A binder for this cupin domain-containing protein from Pseudomonadota has to grip a site made almost entirely of loops. Prolines, leucines and a tryptophan lie among charged side chains and exposed backbone groups, so the chemical problem is to cover the greasy patches without leaving their polar neighbours buried and unpaired.

The target sequence is: MHRVFSVGDQPWRNLRDLPGARGYEYKTISDESYTTAFNSELVRLQPGDHSVPHIEPWNHLLYFLSGSGEVTVEDRSWAVAEGTVCLVKAGERHSLRNPGPGDMVVFVVYDPPRLRDL

The starting binder is a nanobody of 119 residues: QVKLQESGGGLVQPGGSLRLSCASSVPVSSLAITGWYRQAPGKQRELVAGIYRKGLTFYADSVKGRFTISRDDAKNTVFLQMNSLTTEDTAVYYCNAFLEVGIDFTPYWGQGTQVTVSS

Structure prediction before any mutation:
């Protein structure tokens, strides 16, 4: 486990080839070497990036670090910006979009831990 | 469609053990996550345990150390070994799986099997 590190030195990993999402990128912040209770990531959406409404088996805590856009959970939508928190329960249908002009960066905690297939 | 069928529920005394089985109509190695949820009367359905396609397991805090999830890919079956049962474990136990298609995870549920812990 790296105890202290800069996320700026880590490369973004790309999810853009997955059906239903355009341009999603992520970086791992914490994984099972720290704890098995949850994992955490940074997620980036560039201008125009989005996901279609989809369901996932994880609870998501989304803390919007920069940028603005829109989150939809079930039948409701909210504008989001720096400092906004969105809580998504496992099994809830949700989507996220960044209409621009800048990058949207979100700190995400997954419970139970999310594994990314590489 | 993925079909899931639970078995192994029943009546057991406190401190006893049960093993639940969940048979899948598709290879369990093709399901992103397979696991168990439970619902006690008047309560919300809650996660008990899960196992990822690649084998990593996870558990609710209330069952850690007492329950073990495992998988037999040759039999397309997921198991939940439940030890040191208490009356608080009384619930209907549901097998659950998620099939990953792109960014979407489609949930599938079994019909449930009753576990009753009482003296």

Nothing here has been assayed, and all structures and effects on binding are computed predictions. Residues are numbered sequentially along each chain, not by an antibody scheme.

In the starting model, the binder's CDR3 lies along target residues H54 to W58. Binder I103 touches target L18, G20 and H54, D104 and F105 hydrogen-bond to the backbone of target I55, and F98 rests on target P57, as does I33 from CDR1. CDR2 faces the target's C-terminal stretch, with binder Y52 reaching target W58, P113 and L115, L56 against L115, and F58 against P112.

Given K54S in CDR2, the first variant is expected to fall short of the starting design in binding the target. The binder's lysine only grazes target D117 and L118, yet with serine there the complex cannot be modelled with confidence. Such light contact hardly explains the loss, although a long, positive side chain may be useful near the aspartate. The lysine stays.

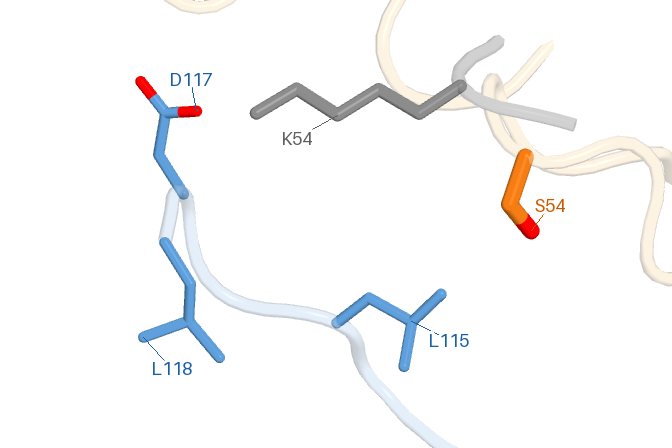
K54S near target L115, D117 and L118, with the old side chain in gray, the new one in orange and target residues in blue. Only one of the repeated predictions is pictured each time, with dashes for its possible hydrogen bonds; some don't hold up in repeat predictions, and the text doesn't count them.

The change D104H, in CDR3, is predicted to enhance affinity. The aspartate lies against target H54 and hydrogen-bonds to the backbone of I55. Histidine does both and also leans on I55, while over in CDR2 binder R53 gains contact with target L118. The ring probably suits this spot because it offers a flat packing surface while remaining able to hydrogen-bond. This variant becomes the best design so far.

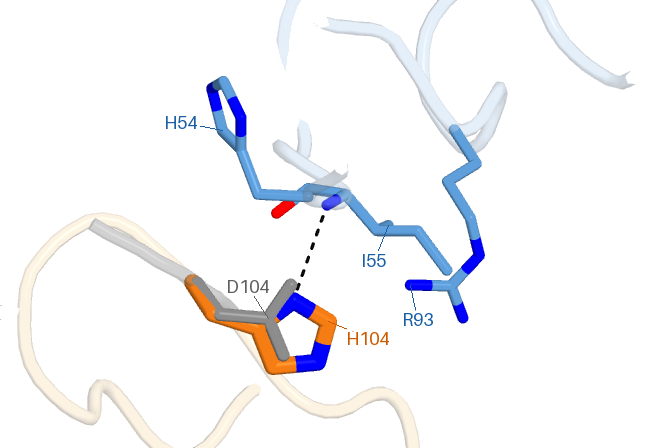
D104H with target H54, I55 and R93.

A32S in CDR1 together with Y52W in CDR2 is likely to be very detrimental to binding, relative to the best design so far. Binder A32 merely brushes target L118, whereas Y52 hydrogen-bonds to target W58 and the P113 backbone and sits against L115 and L118. The variant has no reliable placement on the target. Tryptophan is bulkier and lacks the hydroxyl, which makes it the natural suspect, but the two changes cannot be separated here. Neither is kept.

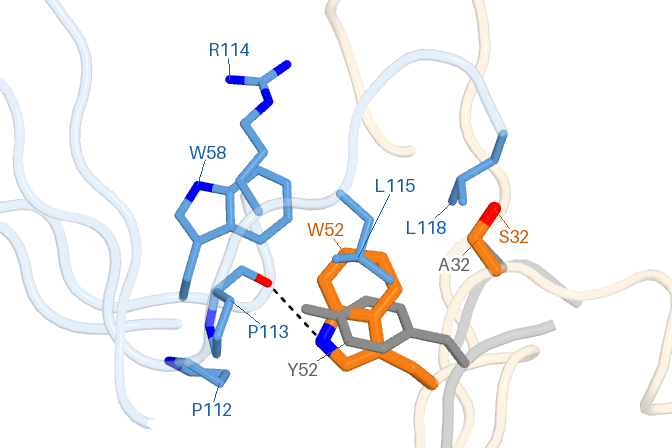
Y52W and A32S, with target W58, P112 to L115 and L118.

Relative to the best design so far, K54R makes the nanobody an equivalent binder in the prediction. In the current model the lysine hydrogen-bonds to the backbone of target D117 and touches L118. Arginine does the same and adds a salt bridge to D117. An ion pair this close to the end of a chain may gain little over solvation by water. Either long, basic residue seems to serve where serine does not, and lysine is retained.

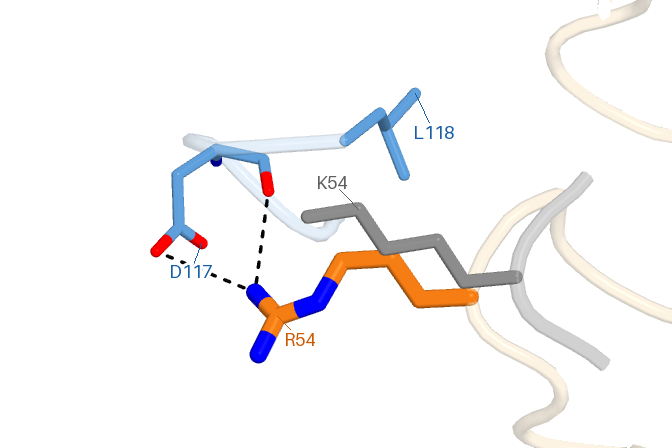
K54R beside target D117 and L118.

With Y52V, the variant is expected to fall far short of the best design so far in binding. Valine is too short to span the space between target W58, P113, L115 and L118 as tyrosine does, and its side chain cannot hydrogen-bond. No trustworthy complex emerges. Because this change comes alone, it shows that replacing the tyrosine is enough to undo the modelled interface, and Y52 remains.

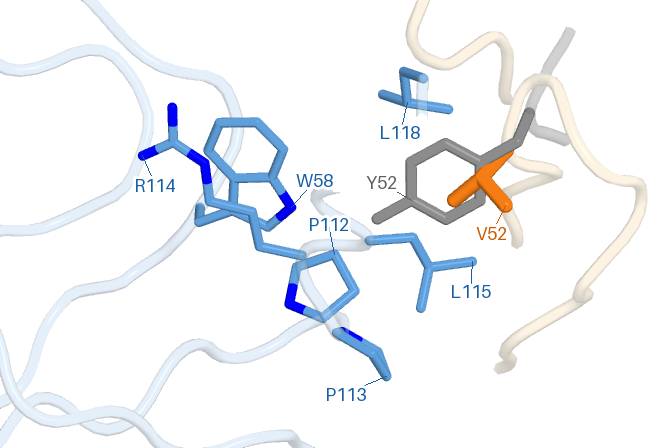
Y52V with target W58, P112 to L115 and L118.

The CDR3 change I103D is classed as strongly affinity-reducing in the prediction. The isoleucine nestles among target L18, G20, A21, S51 and H54, and its backbone hydrogen-bonds to that of P19. With aspartate, the binder's position becomes uncertain. A carboxylate would be costly to strip of water in this largely uncharged niche, and it would replace little of the hydrocarbon packing. The change is dropped.

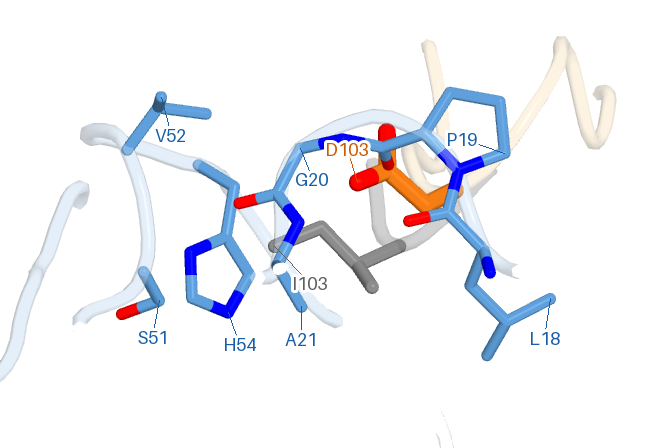
I103D, with the variant laid onto the earlier design's pose, among target L18 to A21, S51, V52 and H54.

Next door, G102Y is likely to be neutral for binding. The glycine has only marginal contact with target P19. Tyrosine settles against that proline, as aromatic rings often do, but the backbone hydrogen bond between binder I103 and P19 disappears. The gain and the loss may simply cancel, and the glycine is carried forward.

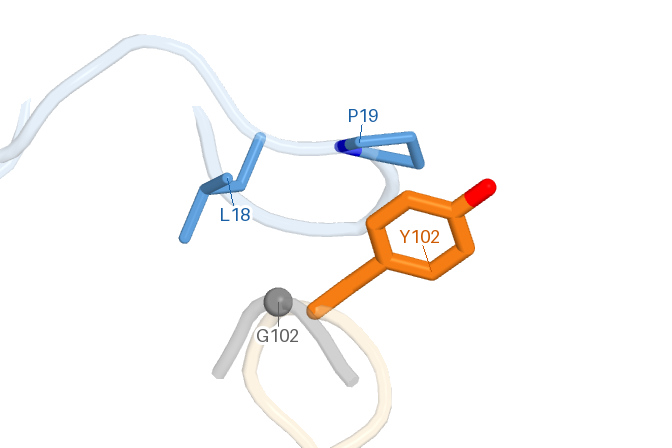
G102Y beside target L18 and P19.

Together, A32K and Y52H are predicted to make the nanobody a much poorer binder than the best design so far. Lysine puts a long, charged chain where alanine just reaches target L118. Histidine is aromatic and polar, but probably too short to reproduce the tyrosine's hydrogen bonds to target W58 and P113. The model finds no convincing arrangement. Losing Y52 could account for that, given the valine result, but the lysine's share is unknown. Both changes are discarded.

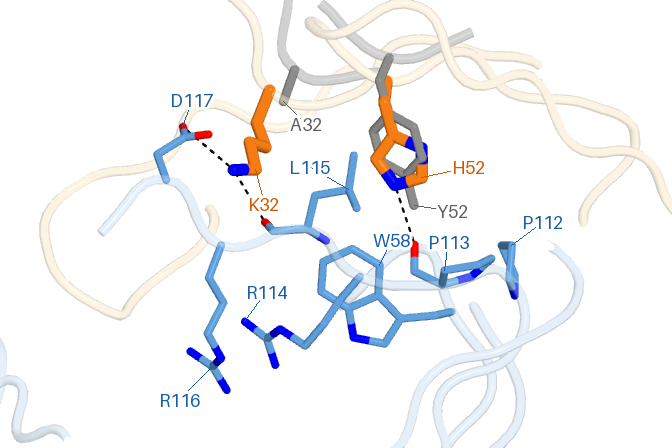
Y52H and A32K, with target W58 and P112 to D117.

Given H104L, the variant is expected to bind less well than the best design so far. Histidine contacts target H54 and I55 and hydrogen-bonds to the I55 backbone, while the leucine variant cannot be placed with confidence. Both aspartate and histidine can offer a polar partner to that backbone, and leucine's side chain cannot. Nonpolar bulk alone therefore seems insufficient, and H104 stays.

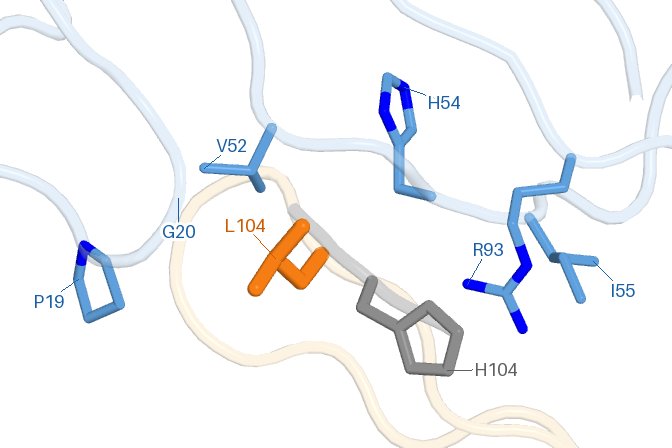
H104L with target P19, G20, V52, H54, I55 and R93.

The change F98W, near the base of CDR3, comes out as affinity-enhancing in the model. Phenylalanine touches only target P57, whereas the larger indole extends over I55, E56 and P57. A broad, flat ring plausibly covers more of the same target loop that binder H104 and F105 hold by hydrogen bonds. W98 joins H104 in the best design so far.

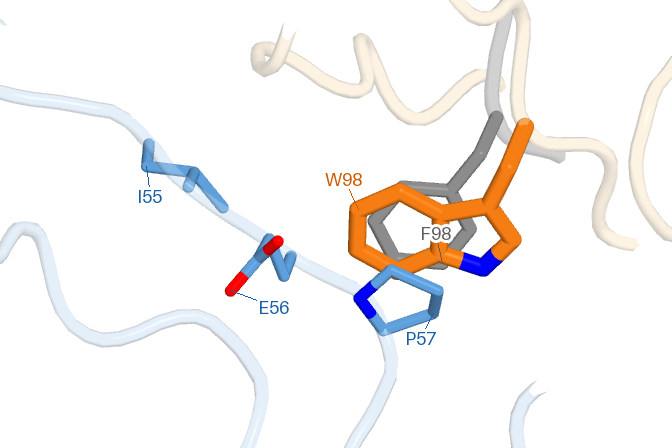
F98W with target I55, E56 and P57.

W98M is likely to be highly detrimental to binding. The indole's coverage of target I55, E56 and P57 gives way to a thin, flexible chain, and the complex is no longer well defined. Methionine is hydrophobic too, so the position appears to need the area and rigidity of a ring. The tryptophan is kept.

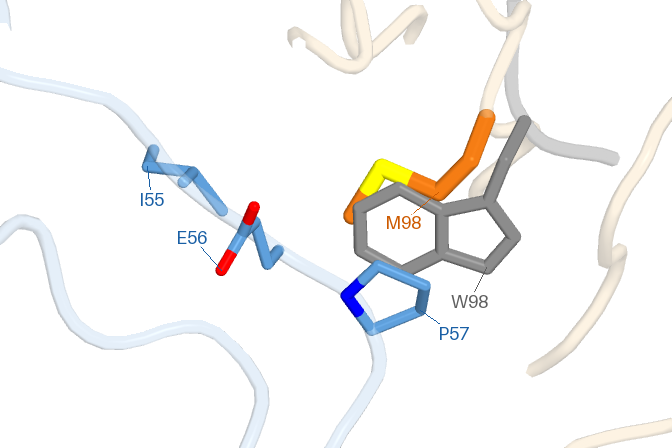
W98M with target I55, E56 and P57.

W98A makes the nanobody a far poorer predicted binder than the best design so far. A methyl group can cover very little of target I55, E56 and P57, and again no dependable binding geometry is found. This fits the same reading, in which tryptophan serves best, phenylalanine is workable and the nonaromatic residues tried are not. W98 remains.

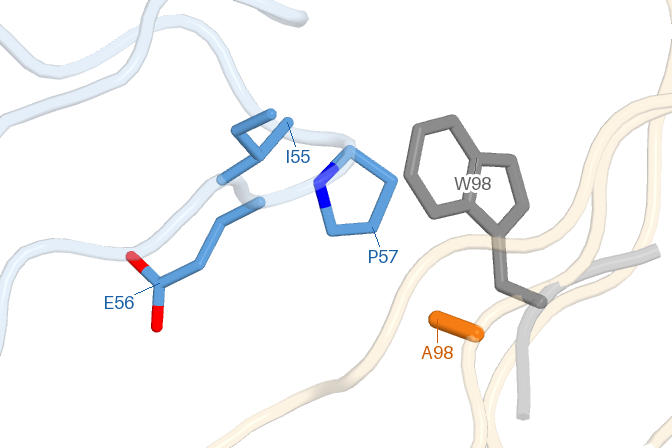
W98A with target I55, E56 and P57.

With I103L, the variant is expected to fall short of the best design so far in binding. Leucine keeps the contact with target L18 but loses G20, A21, S51 and H54, along with the backbone hydrogen bond to P19. The two residues are isomers, so the difference is presumably one of shape, with isoleucine's branch near the backbone fitting the niche better. Isoleucine is retained.

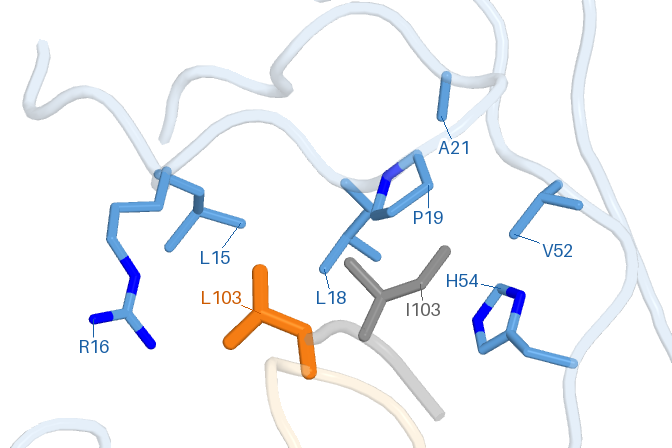
I103L with target L15, R16, L18, P19, A21, V52 and H54.

In CDR2, L56K is predicted to raise affinity. Leucine rests against target L115, and lysine preserves that contact while forming a salt bridge with target E32. Its methylenes can evidently stand in for the leucine, leaving the charged tip to reach a partner that a hydrocarbon cannot use. This variant is now the best design so far.

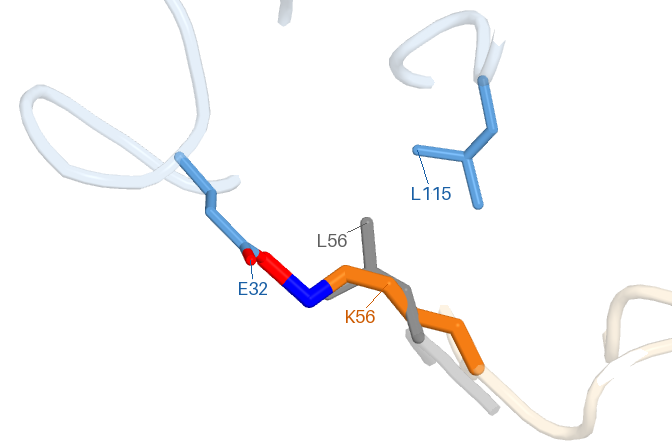
L56K with target E32 and L115.

I33M in CDR1 together with V101D in CDR3 is likely to be beneficial for binding. Binder I33 touches target P57 and W58, while methionine keeps only P57. Neither valine nor aspartate at binder position 101 makes a persistent contact with the target. The contacts do not explain the gain, and neither change can be credited alone. Both are carried forward in the best design so far.

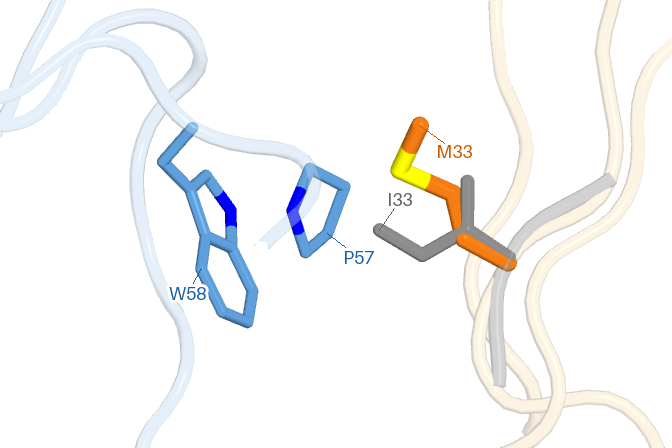
I33M with target P57 and W58.

Relative to the best design so far, I103K gives a poorer binder in the prediction. Lysine only skims target P19 and G20, giving up the isoleucine's seat among L18, G20, A21, S51 and H54. The effect spreads along CDR3, as binder H104 and F105 lose their hydrogen bonds to the target I55 backbone and H104 also loses its packing there. Binder P107 picks up a contact with I55, apparently without compensating. I103 thus seems to hold its neighbours in register, and it stays.

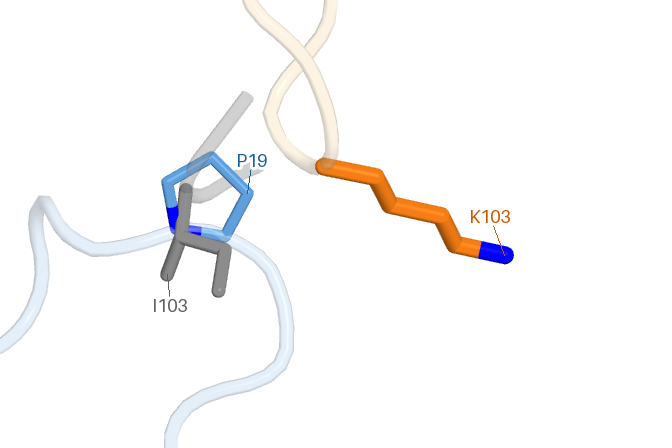
I103K near target P19, with the old binder laid onto the new pose.

Given Y52R, the variant is expected to bind far less well than the best design so far. Arginine still hydrogen-bonds to the target P113 backbone and touches L115. It loses the tyrosine's hydrogen bond and packing with W58 and its contact with L118, and binder F105 also parts from L118. Length and hydrogen-bond donors seem not to be enough without the phenol ring's fit between these residues. Y52 is kept.

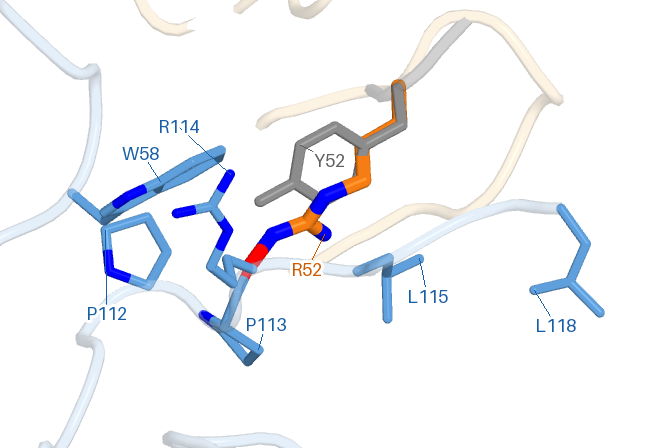
Y52R with target W58, P112 to L115 and L118.

The reversion K56L is predicted to reduce affinity. Leucine still lies against target L115, but the salt bridge to target E32 is gone. Seeing the same preference with M33 and D101 now present strengthens the inference that the ion pair is what favours lysine. K56 stays.

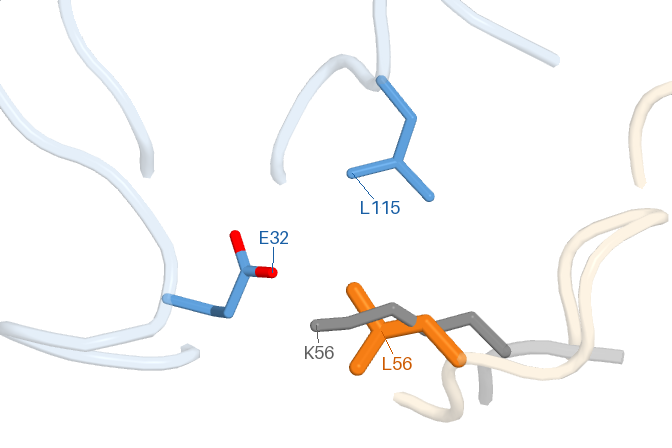
K56L with target E32 and L115.

The best design overall carries I33M, L56K, F98W, V101D and D104H. It is predicted to bind far better than the starting nanobody, and its interface is modelled with confidence.

Its sequence is: QVKLQESGGGLVQPGGSLRLSCASSVPVSSLAMTGWYRQAPGKQRELVAGIYRKGKTFYADSVKGRFTISRDDAKNTVFLQMNSLTTEDTAVYYCNAWLEDGIHFTPYWGQGTQVTVSS

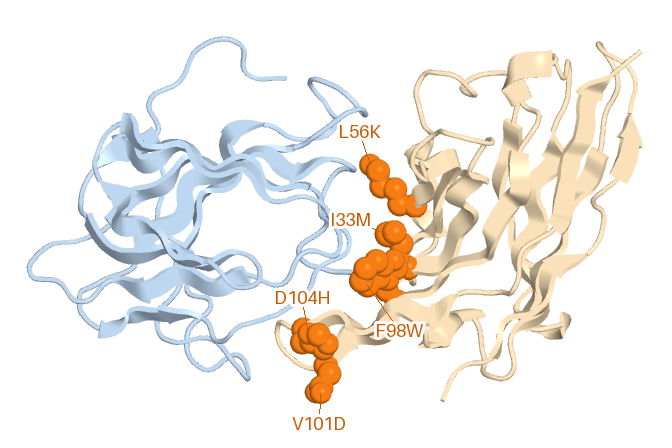
The whole final complex, with the target in pale blue, the binder in pale orange and the side chains that differ from the start as orange spheres.

For this target, the predictions favour a binder that holds the H54 to W58 loop and the C-terminal stretch together. In CDR3 they call for a broad aromatic at 98, best tryptophan, over target I55 to P57, and for isoleucine at 103 in the niche between target L18 and H54. Position 104 does best with histidine, which both packs and hydrogen-bonds at target I55. Binder F105, never varied, pairs with the I55 backbone beside it.

In CDR2 they favour tyrosine at 52 to link target W58 with P113, L115 and L118, a long basic residue at 54 near D117, and lysine at 56 to cover L115 and pair with E32. Binder M33 and D101 are supported only as a pair. The changes to avoid, by these predictions, are replacing Y52, removing the ring at 98, putting a charge or even leucine at 103, making 104 purely hydrophobic, and shortening 54 to serine.